A tyrosine on one helix of the target lies against side chains from two helices of the binder, making it the landmark of this site. The target is a PadR family transcriptional regulator from Actinomycetes, possibly a single domain of it, and the binder is a 64-residue minibinder.

Target sequence: MRPDSRPALREPSYFVLAALLGGKLHGYAVIKRVAELSDGRVKLAAGSLYSVLDRLLGEGLVAAAGEEIVNGRARRYYRLTDEGRSVLAEEADRLARAARVVTDRLPRLGLLPGSPGHPSNVRIKPA

Starting design: QPPGGVDIEDVRAILDNYIGPESEAMEAAFRRIDFDELKRRYPNLSLEELLNKAMEAFEAALRQ

A model of the two together, with the target as the first chain:
């Protein structure tokens, strides 16, 4: 039902969706998980999370997972929707392919040092 | 506070929904936030900016 082309996810949106892969989370937990998953590159301020969640909810990629009353206080959880899971998977595939374009070519371009200790998902050999 | 400014109770409600009662320490830290003082100190900040200040206050209180 979605169009064939979708704009790339903004980086904070990508990591918010990724944080929810393990199940529903409340907002503080999302902030912590995003920072963890991004190795500290994405540190969401609470106001930024508010804006990102508002957008993702409006796009149907995230939904409220109900509210629970705990000790007289309402708790709002967020979860991925089926569409959110699909969009995330497609974006992850796109990013993986984009990374291979560079990492497959770095030795020929002289840009990758070729270090055996370099943290890389792919072994790069001269073609 | 000027009429039509950010309602600090909205900031409290959003933060309360975010932090959850994960532990006694987190609950106590949330209760120590003086939201009225934050609004007085920063009367012209947006909702998002006040949320940032409130979260900073929460985390500072949690470390005590």
């Amino acid at each position: 039902m979605r169009p064939d082309s979708r704009p790339a996810l903004r980086e904070p949106s990508y990591f918010v969706l990724a944080a929810l892969l393990g199940g529903k989370l409340h907002g503080y937990a999302v902030i912590k998980r995003v920072a963890e998953l991004s190795d500290g590159r994405v540190k969401l301020a609470a106001g930024s999370l508010y804006s990102v969640l508002d957008r993702l909810l409006g796009e149907g990629l995230v939904a409220a997972a109900g509210e629970e009353i705990v000790n007289g206080r309402a708790r709002r959880y967020y979860r991925l929707t089926d569409e959110g899971r699909s969009v995330l998977a497609e974006e992850a595939d796109r990013l993986a392919r984009a990374a291979r374009v560079v990492t497959d070519r770095l030795p020929r371009l002289g840009l990758l040092p070729g270090s055996p200790g370099h943290p890389s998902n792919v072994r790069i050999k001269p073609a | 506070q000027p009429p039509g400014g950010v309602d600090i109770e909205d900031v409290r409600a959003i933060l309360d929904n975010y932090i959850g009662p994960e532990s006694e320490a987190m609950e106590a830290a949330f209760r120590r936030i003086d939201f009225d003082e934050l609004k007085r100190r920063y009367p012209n900040l947006s909702l998002e900016e006040l949320l940032n200040k409130a979260m900073e206050a929460f985390e500072a209180a949690l470390r005590q």

All structures and changes in binding here are computed, not measured. Mutated residues are always the binder's, and the residues they touch, including that tyrosine, Tyr50, are the target's. Each mutant is made from, and compared with, the best design so far.

The first mutant changes Glu48 to Asp in helix 4, where the glutamate rests against Gly47 and Tyr50. Predicted affinity falls. The aspartate hydrogen-bonds to Ser51 but no longer reaches Tyr50, and binder Glu27 loses its salt bridge to Arg73. These losses probably outweigh the new bond.

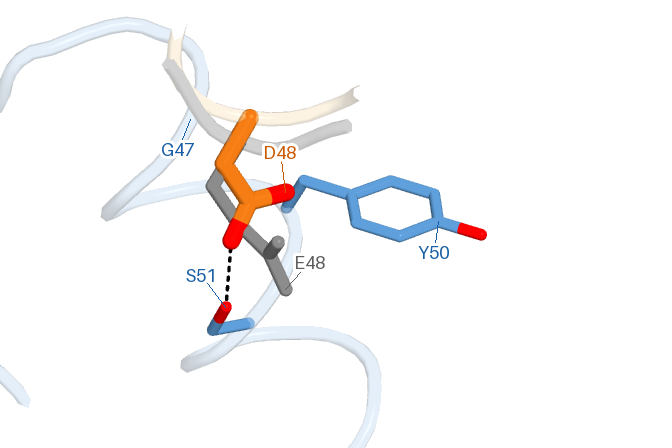
Glu48 to Asp, with the old side chain in gray, the new one in orange, and target Gly47, Tyr50 and Ser51 in blue. Each close-up shows one of several predicted models, with close polar atoms joined by dashes; some don't hold up in repeat predictions, and the text doesn't count them.

Glu27 to Asp shortens a helix 2 residue that lies along Arg73 and pairs with its charge, while Leu47 to Val trims a helix 4 contact with Tyr50. The pair is predicted to be neutral and is not kept. Both the salt bridge and the Tyr50 contact survive, which may explain the tolerance.

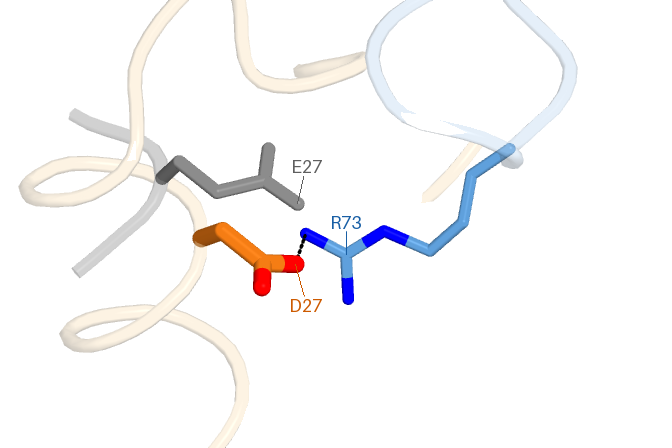
Glu27 to Asp beside target Arg73.

Asn17 to Arg replaces a helix 1 residue that only grazes His26, Ala74, Arg75 and Arg76. The modelled interaction gets weaker. The arginine forms a backbone hydrogen bond with Arg76 and leans on it, but this brings two positive charges together, plausibly a cost with no salt bridge to offset it.

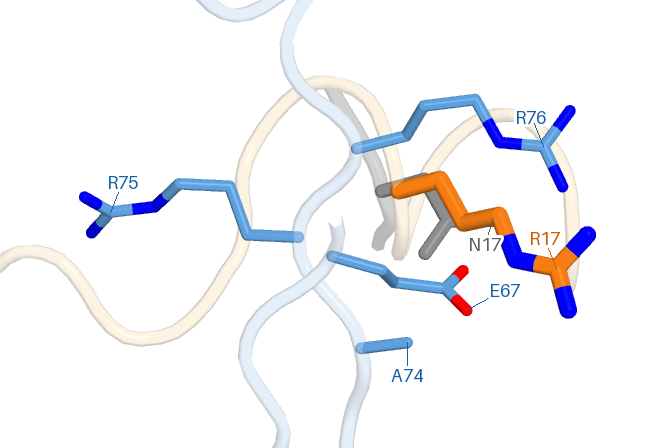
Asn17 to Arg near target Glu67, Ala74, Arg75 and Arg76.

Glu27 to Ser, at the Arg73 salt bridge, comes with Asn52 to Asp, where helix 4 hydrogen-bonds to the backbone of Ala46 and Gly47. The combination is computed to be unfavorable. Ser27 makes no lasting contact and Asp52 holds only Gly47, so either mutation could be responsible.

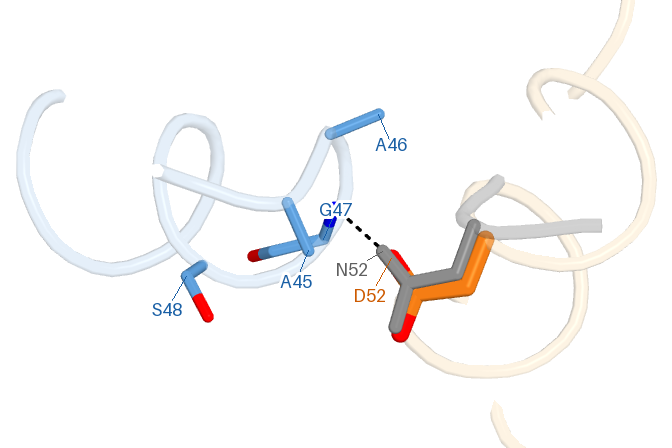
Asn52 to Asp with target Ala45, Ala46, Gly47 and Ser48.

Glu22 to Leu alters a loop residue that touches and hydrogen-bonds to His26, and Leu47 to Glu alters a neighbor of Tyr50. Predicted affinity falls sharply, and the binder can no longer be placed reliably. Losing a polar bond could contribute, as could putting a charge into a nonpolar contact.

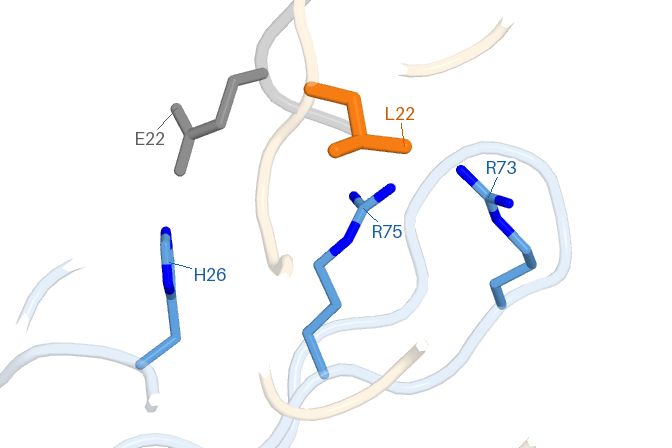
Glu22 to Leu with target His26, Arg73 and Arg75.

Glu22 to Gln changes the same partner of His26, keeping its size but removing its charge. This is predicted to be deleterious. The glutamine finds no stable partner, suggesting that the carboxylate helps hold this loop against the target.

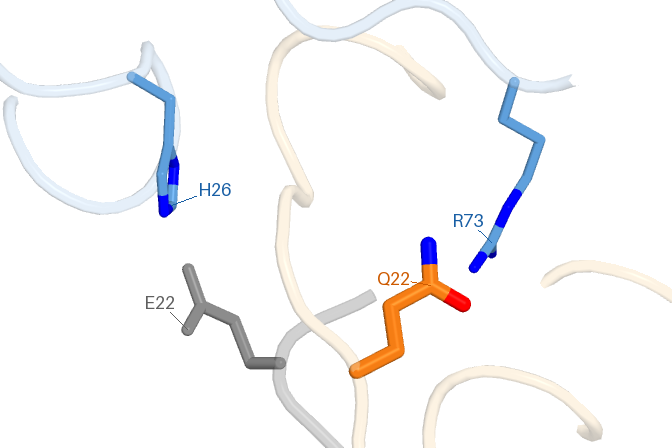
Glu22 to Gln near target His26 and Arg73.

In helix 1, Asp16 to Glu lengthens a salt-bridge partner of Arg73. Alongside it, Tyr18 to Phe removes the hydroxyl from a residue that touches Gly27 and Leu49, hydrogen-bonds to the Tyr50 backbone, and bonds through its own backbone to His26 and Tyr28. The modelled interaction gets stronger, and both mutations are carried forward. Phe18 gives up the bond to Tyr50 but nestles among Gly27, Ala46, Leu49, Tyr50 and Leu53, while Glu16 adds packing to its salt bridge. This largely nonpolar pocket may prefer a plain ring, though the two contributions cannot be separated.

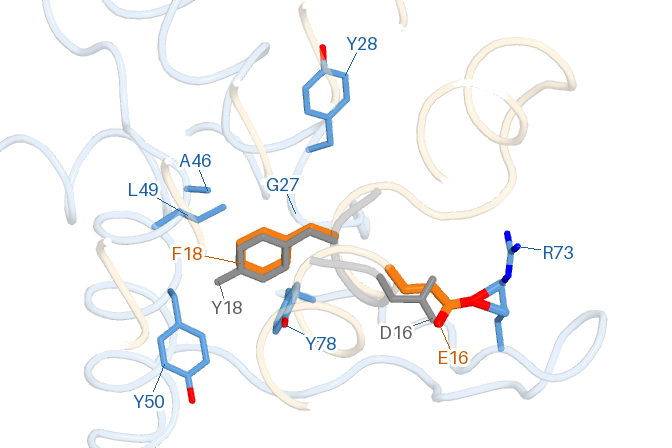
Tyr18 to Phe and Asp16 to Glu with target Gly27, Tyr28, Ala46, Leu49, Tyr50, Arg73 and Tyr78.

Asn17 to Arg returns in this new background, where the asparagine rests on Arg76. Predicted affinity rises, making this the best design so far. Arg17 again bonds to the backbone of Arg76 and sits near its charge, but now also touches Ala74 and forms a salt bridge with Glu67. Reaching that acid probably offsets the repulsion, which would explain how one mutation has opposite effects in two backgrounds.

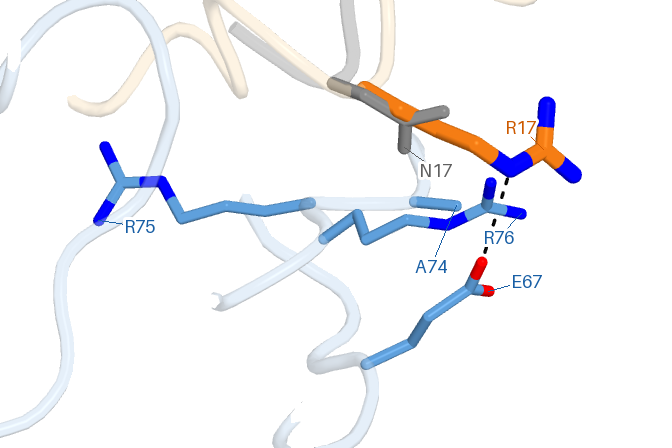
Asn17 to Arg among target Glu67, Ala74, Arg75 and Arg76.

Ile14 to Leu reshapes a helix 1 contact with Tyr50, and Arg31 to Ile replaces a helix 2 residue that just brushes Arg73. Together they are computed to be strongly unfavorable. Their own contacts hardly change and do not explain the result, although binder Arg17 loses its backbone bond to Arg76 and binder Phe18 slips off Leu53.

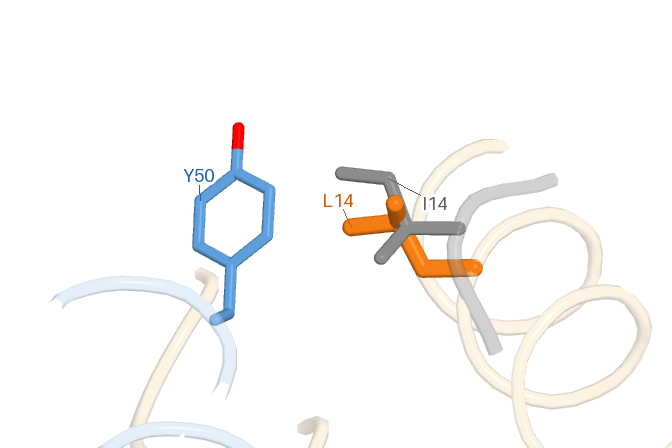
Ile14 to Leu beside target Tyr50.

Phe18 to Tyr restores the hydroxyl in the nonpolar pocket, while Glu59 to Asp shortens a helix 4 residue at the edge of Tyr28. The modelled interaction gets much weaker. Tyr18 regains its bond to the Tyr50 backbone but stops packing against Ala46, Tyr50 and Leu53, and Asp59 has no regular partner. The hydroxyl may pull the ring out of its seat, though the aspartate could share the blame.

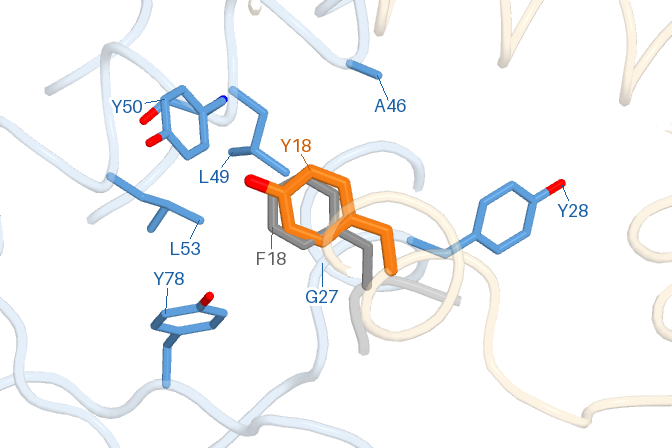
Phe18 to Tyr with target Gly27, Tyr28, Ala46, Leu49, Tyr50, Leu53 and Tyr78.

Glu16 to His replaces the acid that pairs with Arg73 and bonds to the Ala74 backbone, and Met26 to Val shortens a helix 2 contact with Tyr28. Predicted affinity falls steeply, leaving no trustworthy bound arrangement. Histidine cannot supply the negative charge and valine may not reach Tyr28, so both are plausible causes.

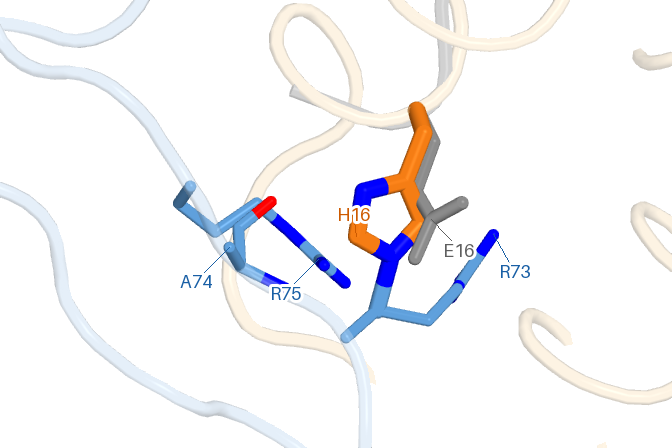
Glu16 to His near target Arg73, Ala74 and Arg75.

Ile19 to Asn changes a helix 1 residue whose backbone bonds to His26, and Phe30 to Tyr modifies a helix 2 ring lying against Arg73. The mutant is predicted to be highly deleterious, and its position on the target is uncertain. Both mutations add polarity, which might disturb the binder's own packing.

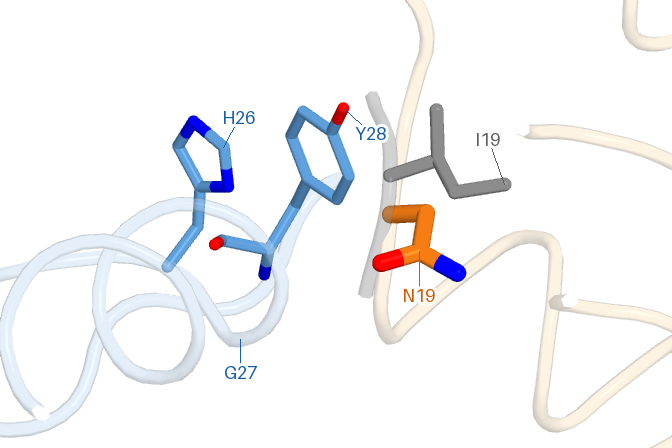
Ile19 to Asn with target His26, Gly27 and Tyr28.

In helix 4, Glu48 to Asn is paired with Leu51 to Val. The glutamate now touches Gly47 and hydrogen-bonds to Ser51, while the leucine covers Gly47 and Tyr50. The modelled interaction gets far weaker, with no dependable complex to inspect. Two shorter side chains may leave this target helix poorly covered.

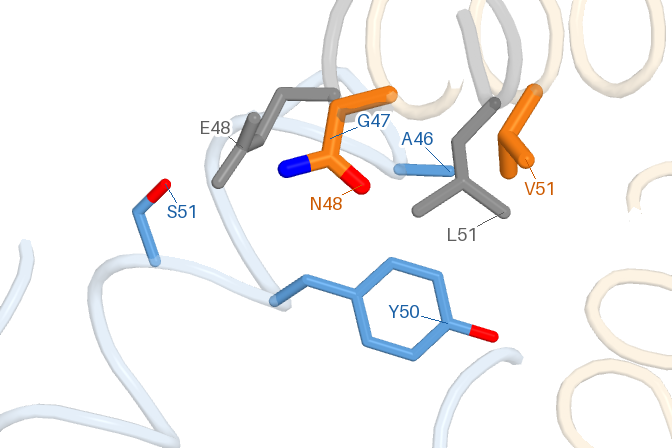
Glu48 to Asn and Leu51 to Val with target Ala46, Gly47, Tyr50 and Ser51.

Arg17 to Glu reverses the charge that pairs with Glu67 and lies against Ala74 and Arg76. The reversal is computed to be unfavorable. Glu17 gains a salt bridge with Arg76 but loses the backbone bond to it and faces the like charge of Glu67. Pairing with Glu67 while holding the strand's backbone appears to be worth more.

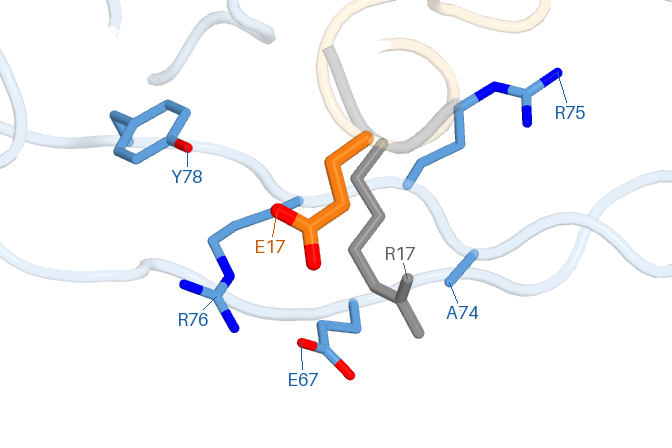
Arg17 to Glu near target Glu67, Ala74, Arg75, Arg76 and Tyr78.

Phe18 to Leu takes the ring out of the pocket formed by Gly27, Ala46, Leu49, Tyr50 and Leu53. Predicted affinity falls a long way. Leucine makes backbone bonds to Gly27 and Tyr28 but packs only against Leu49, so the pocket seems to need aromatic bulk as well as hydrophobicity.

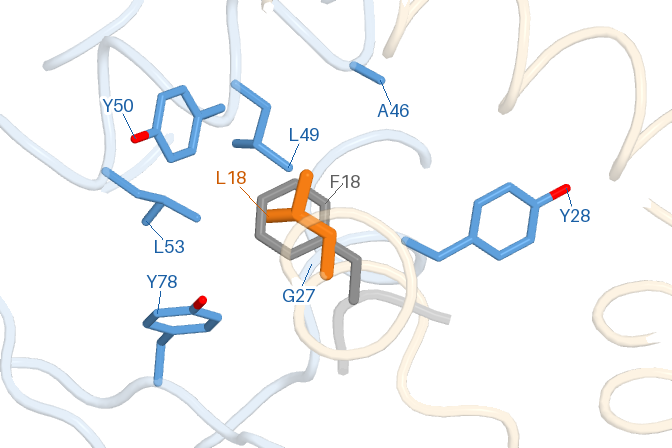
Phe18 to Leu with target Gly27, Tyr28, Ala46, Leu49, Tyr50, Leu53 and Tyr78.

Leu47 to Val, this time alone, shortens a side chain resting on Tyr50. Predicted affinity is essentially unchanged, and leucine stays. Valine still reaches the tyrosine, so either nonpolar residue apparently serves.

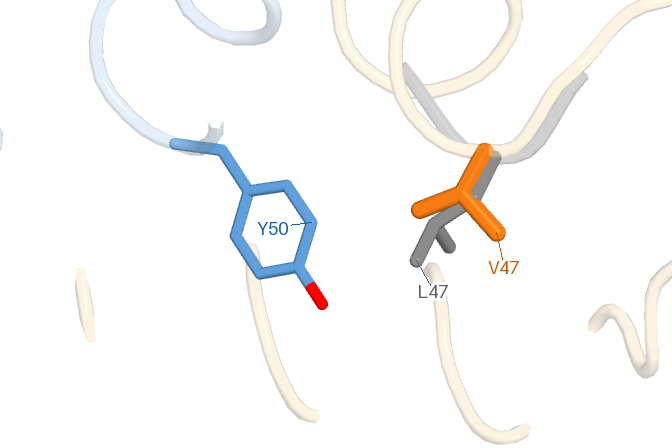
Leu47 to Val beside target Tyr50.

Glu48 to Pro replaces the contact with Gly47 and Ser51, and Asn52 to Ser shrinks the residue bonded to the backbone of Ala46 and Gly47. The pair is predicted to be beneficial, and both are kept. Pro48 lies against Gly47 and Tyr50, and Ser52 retains the Gly47 bond. Elsewhere, binder Leu51 reaches Ala46 and binder Glu59 hydrogen-bonds to Tyr28. These compact residues may let helix 4 settle more snugly, but neither can be credited alone.

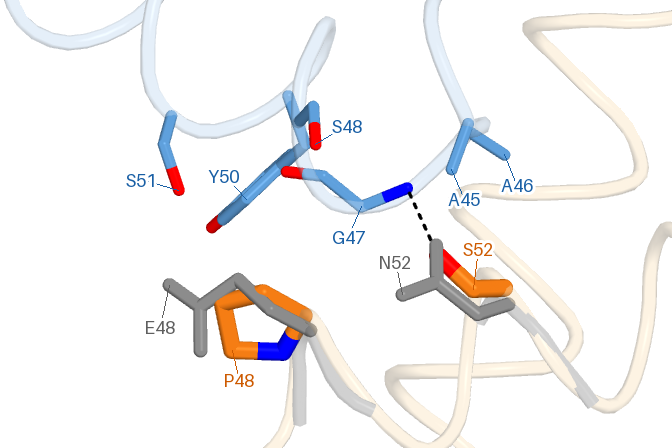
Glu48 to Pro and Asn52 to Ser with target Ala45, Ala46, Gly47, Ser48, Tyr50 and Ser51.

Ser52 to Tyr puts an aromatic ring where the serine bonds to the Gly47 backbone. This is computed to be very unfavorable, and no convincing placement emerges. There is probably too little room for a ring so close to the target's main chain.

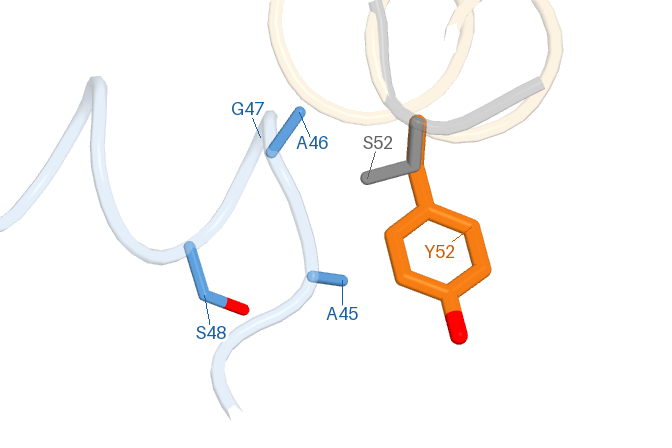
Ser52 to Tyr, laid onto the earlier design's pose, with target Ala45, Ala46, Gly47 and Ser48.

Gly20 to Asp adds a side chain to a loop residue whose backbone bonds to Arg75, while Glu27 to Gly removes one that pairs with Arg73. The modelled interaction gets much weaker. Asp20 touches His26 and hydrogen-bonds to Tyr77, but the new glycine makes no lasting contact, and binder Arg17 loses its bonds to Glu67 and Arg76. A reshaped loop, the missing acid or a less stable helix 2 could each contribute.

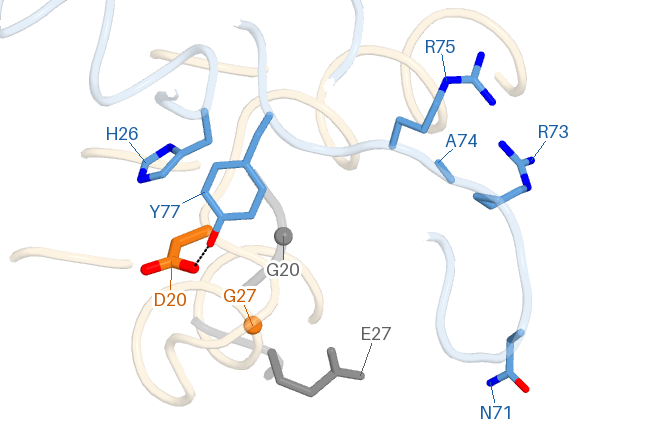
Gly20 to Asp and Glu27 to Gly with target His26, Asn71, Arg73, Ala74, Arg75 and Tyr77.

The best design overall carries Asp16 to Glu, Asn17 to Arg, Tyr18 to Phe, Glu48 to Pro and Asn52 to Ser. Its predicted affinity is far above that of the start, and its interface is modelled with confidence.

Final design: QPPGGVDIEDVRAILERFIGPESEAMEAAFRRIDFDELKRRYPNLSLPELLSKAMEAFEAALRQ

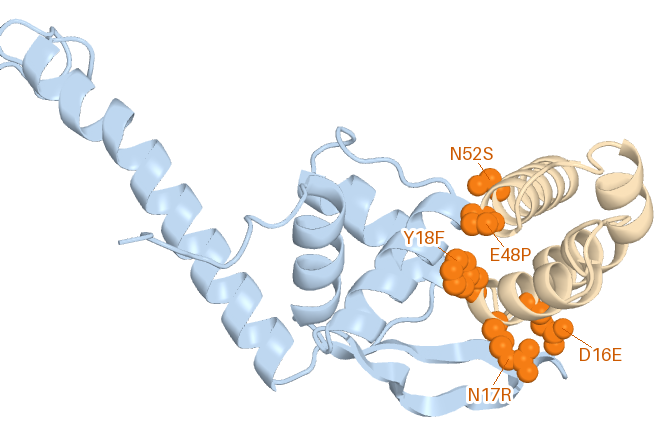
The final complex, with the target in pale blue, the binder in pale orange and the side chains that differ from the start as orange spheres.

The predictions favor a binder anchored by phenylalanine at position 18, its ring among target Ala46, Leu49, Tyr50, Leu53 and Tyr78 and its backbone bonded to Gly27 and Tyr28. Nonpolar side chains surround this anchor: binder Ile14, Leu47, Pro48 and Leu51 cover target Tyr50, with valine tolerated at 47, and binder Met26, Met55 and Phe58 cover target Tyr28. Along the target's strands the predictions favor matched charges, with acids at binder positions 16 and 27 for Arg73, glutamate at 22 for Arg75, and arginine at 17 provided it can reach Glu67. Position 52 suits a small hydrogen-bonding residue against the backbone of target Gly47.

Single mutations argue against leucine at 18, glutamate at 17, glutamine at 22, aspartate at 48 and a bulky ring at 52. With less certainty, paired mutations also count against a hydroxyl on the ring at 18, a charge at 47 and the loss of either acid facing target Arg73.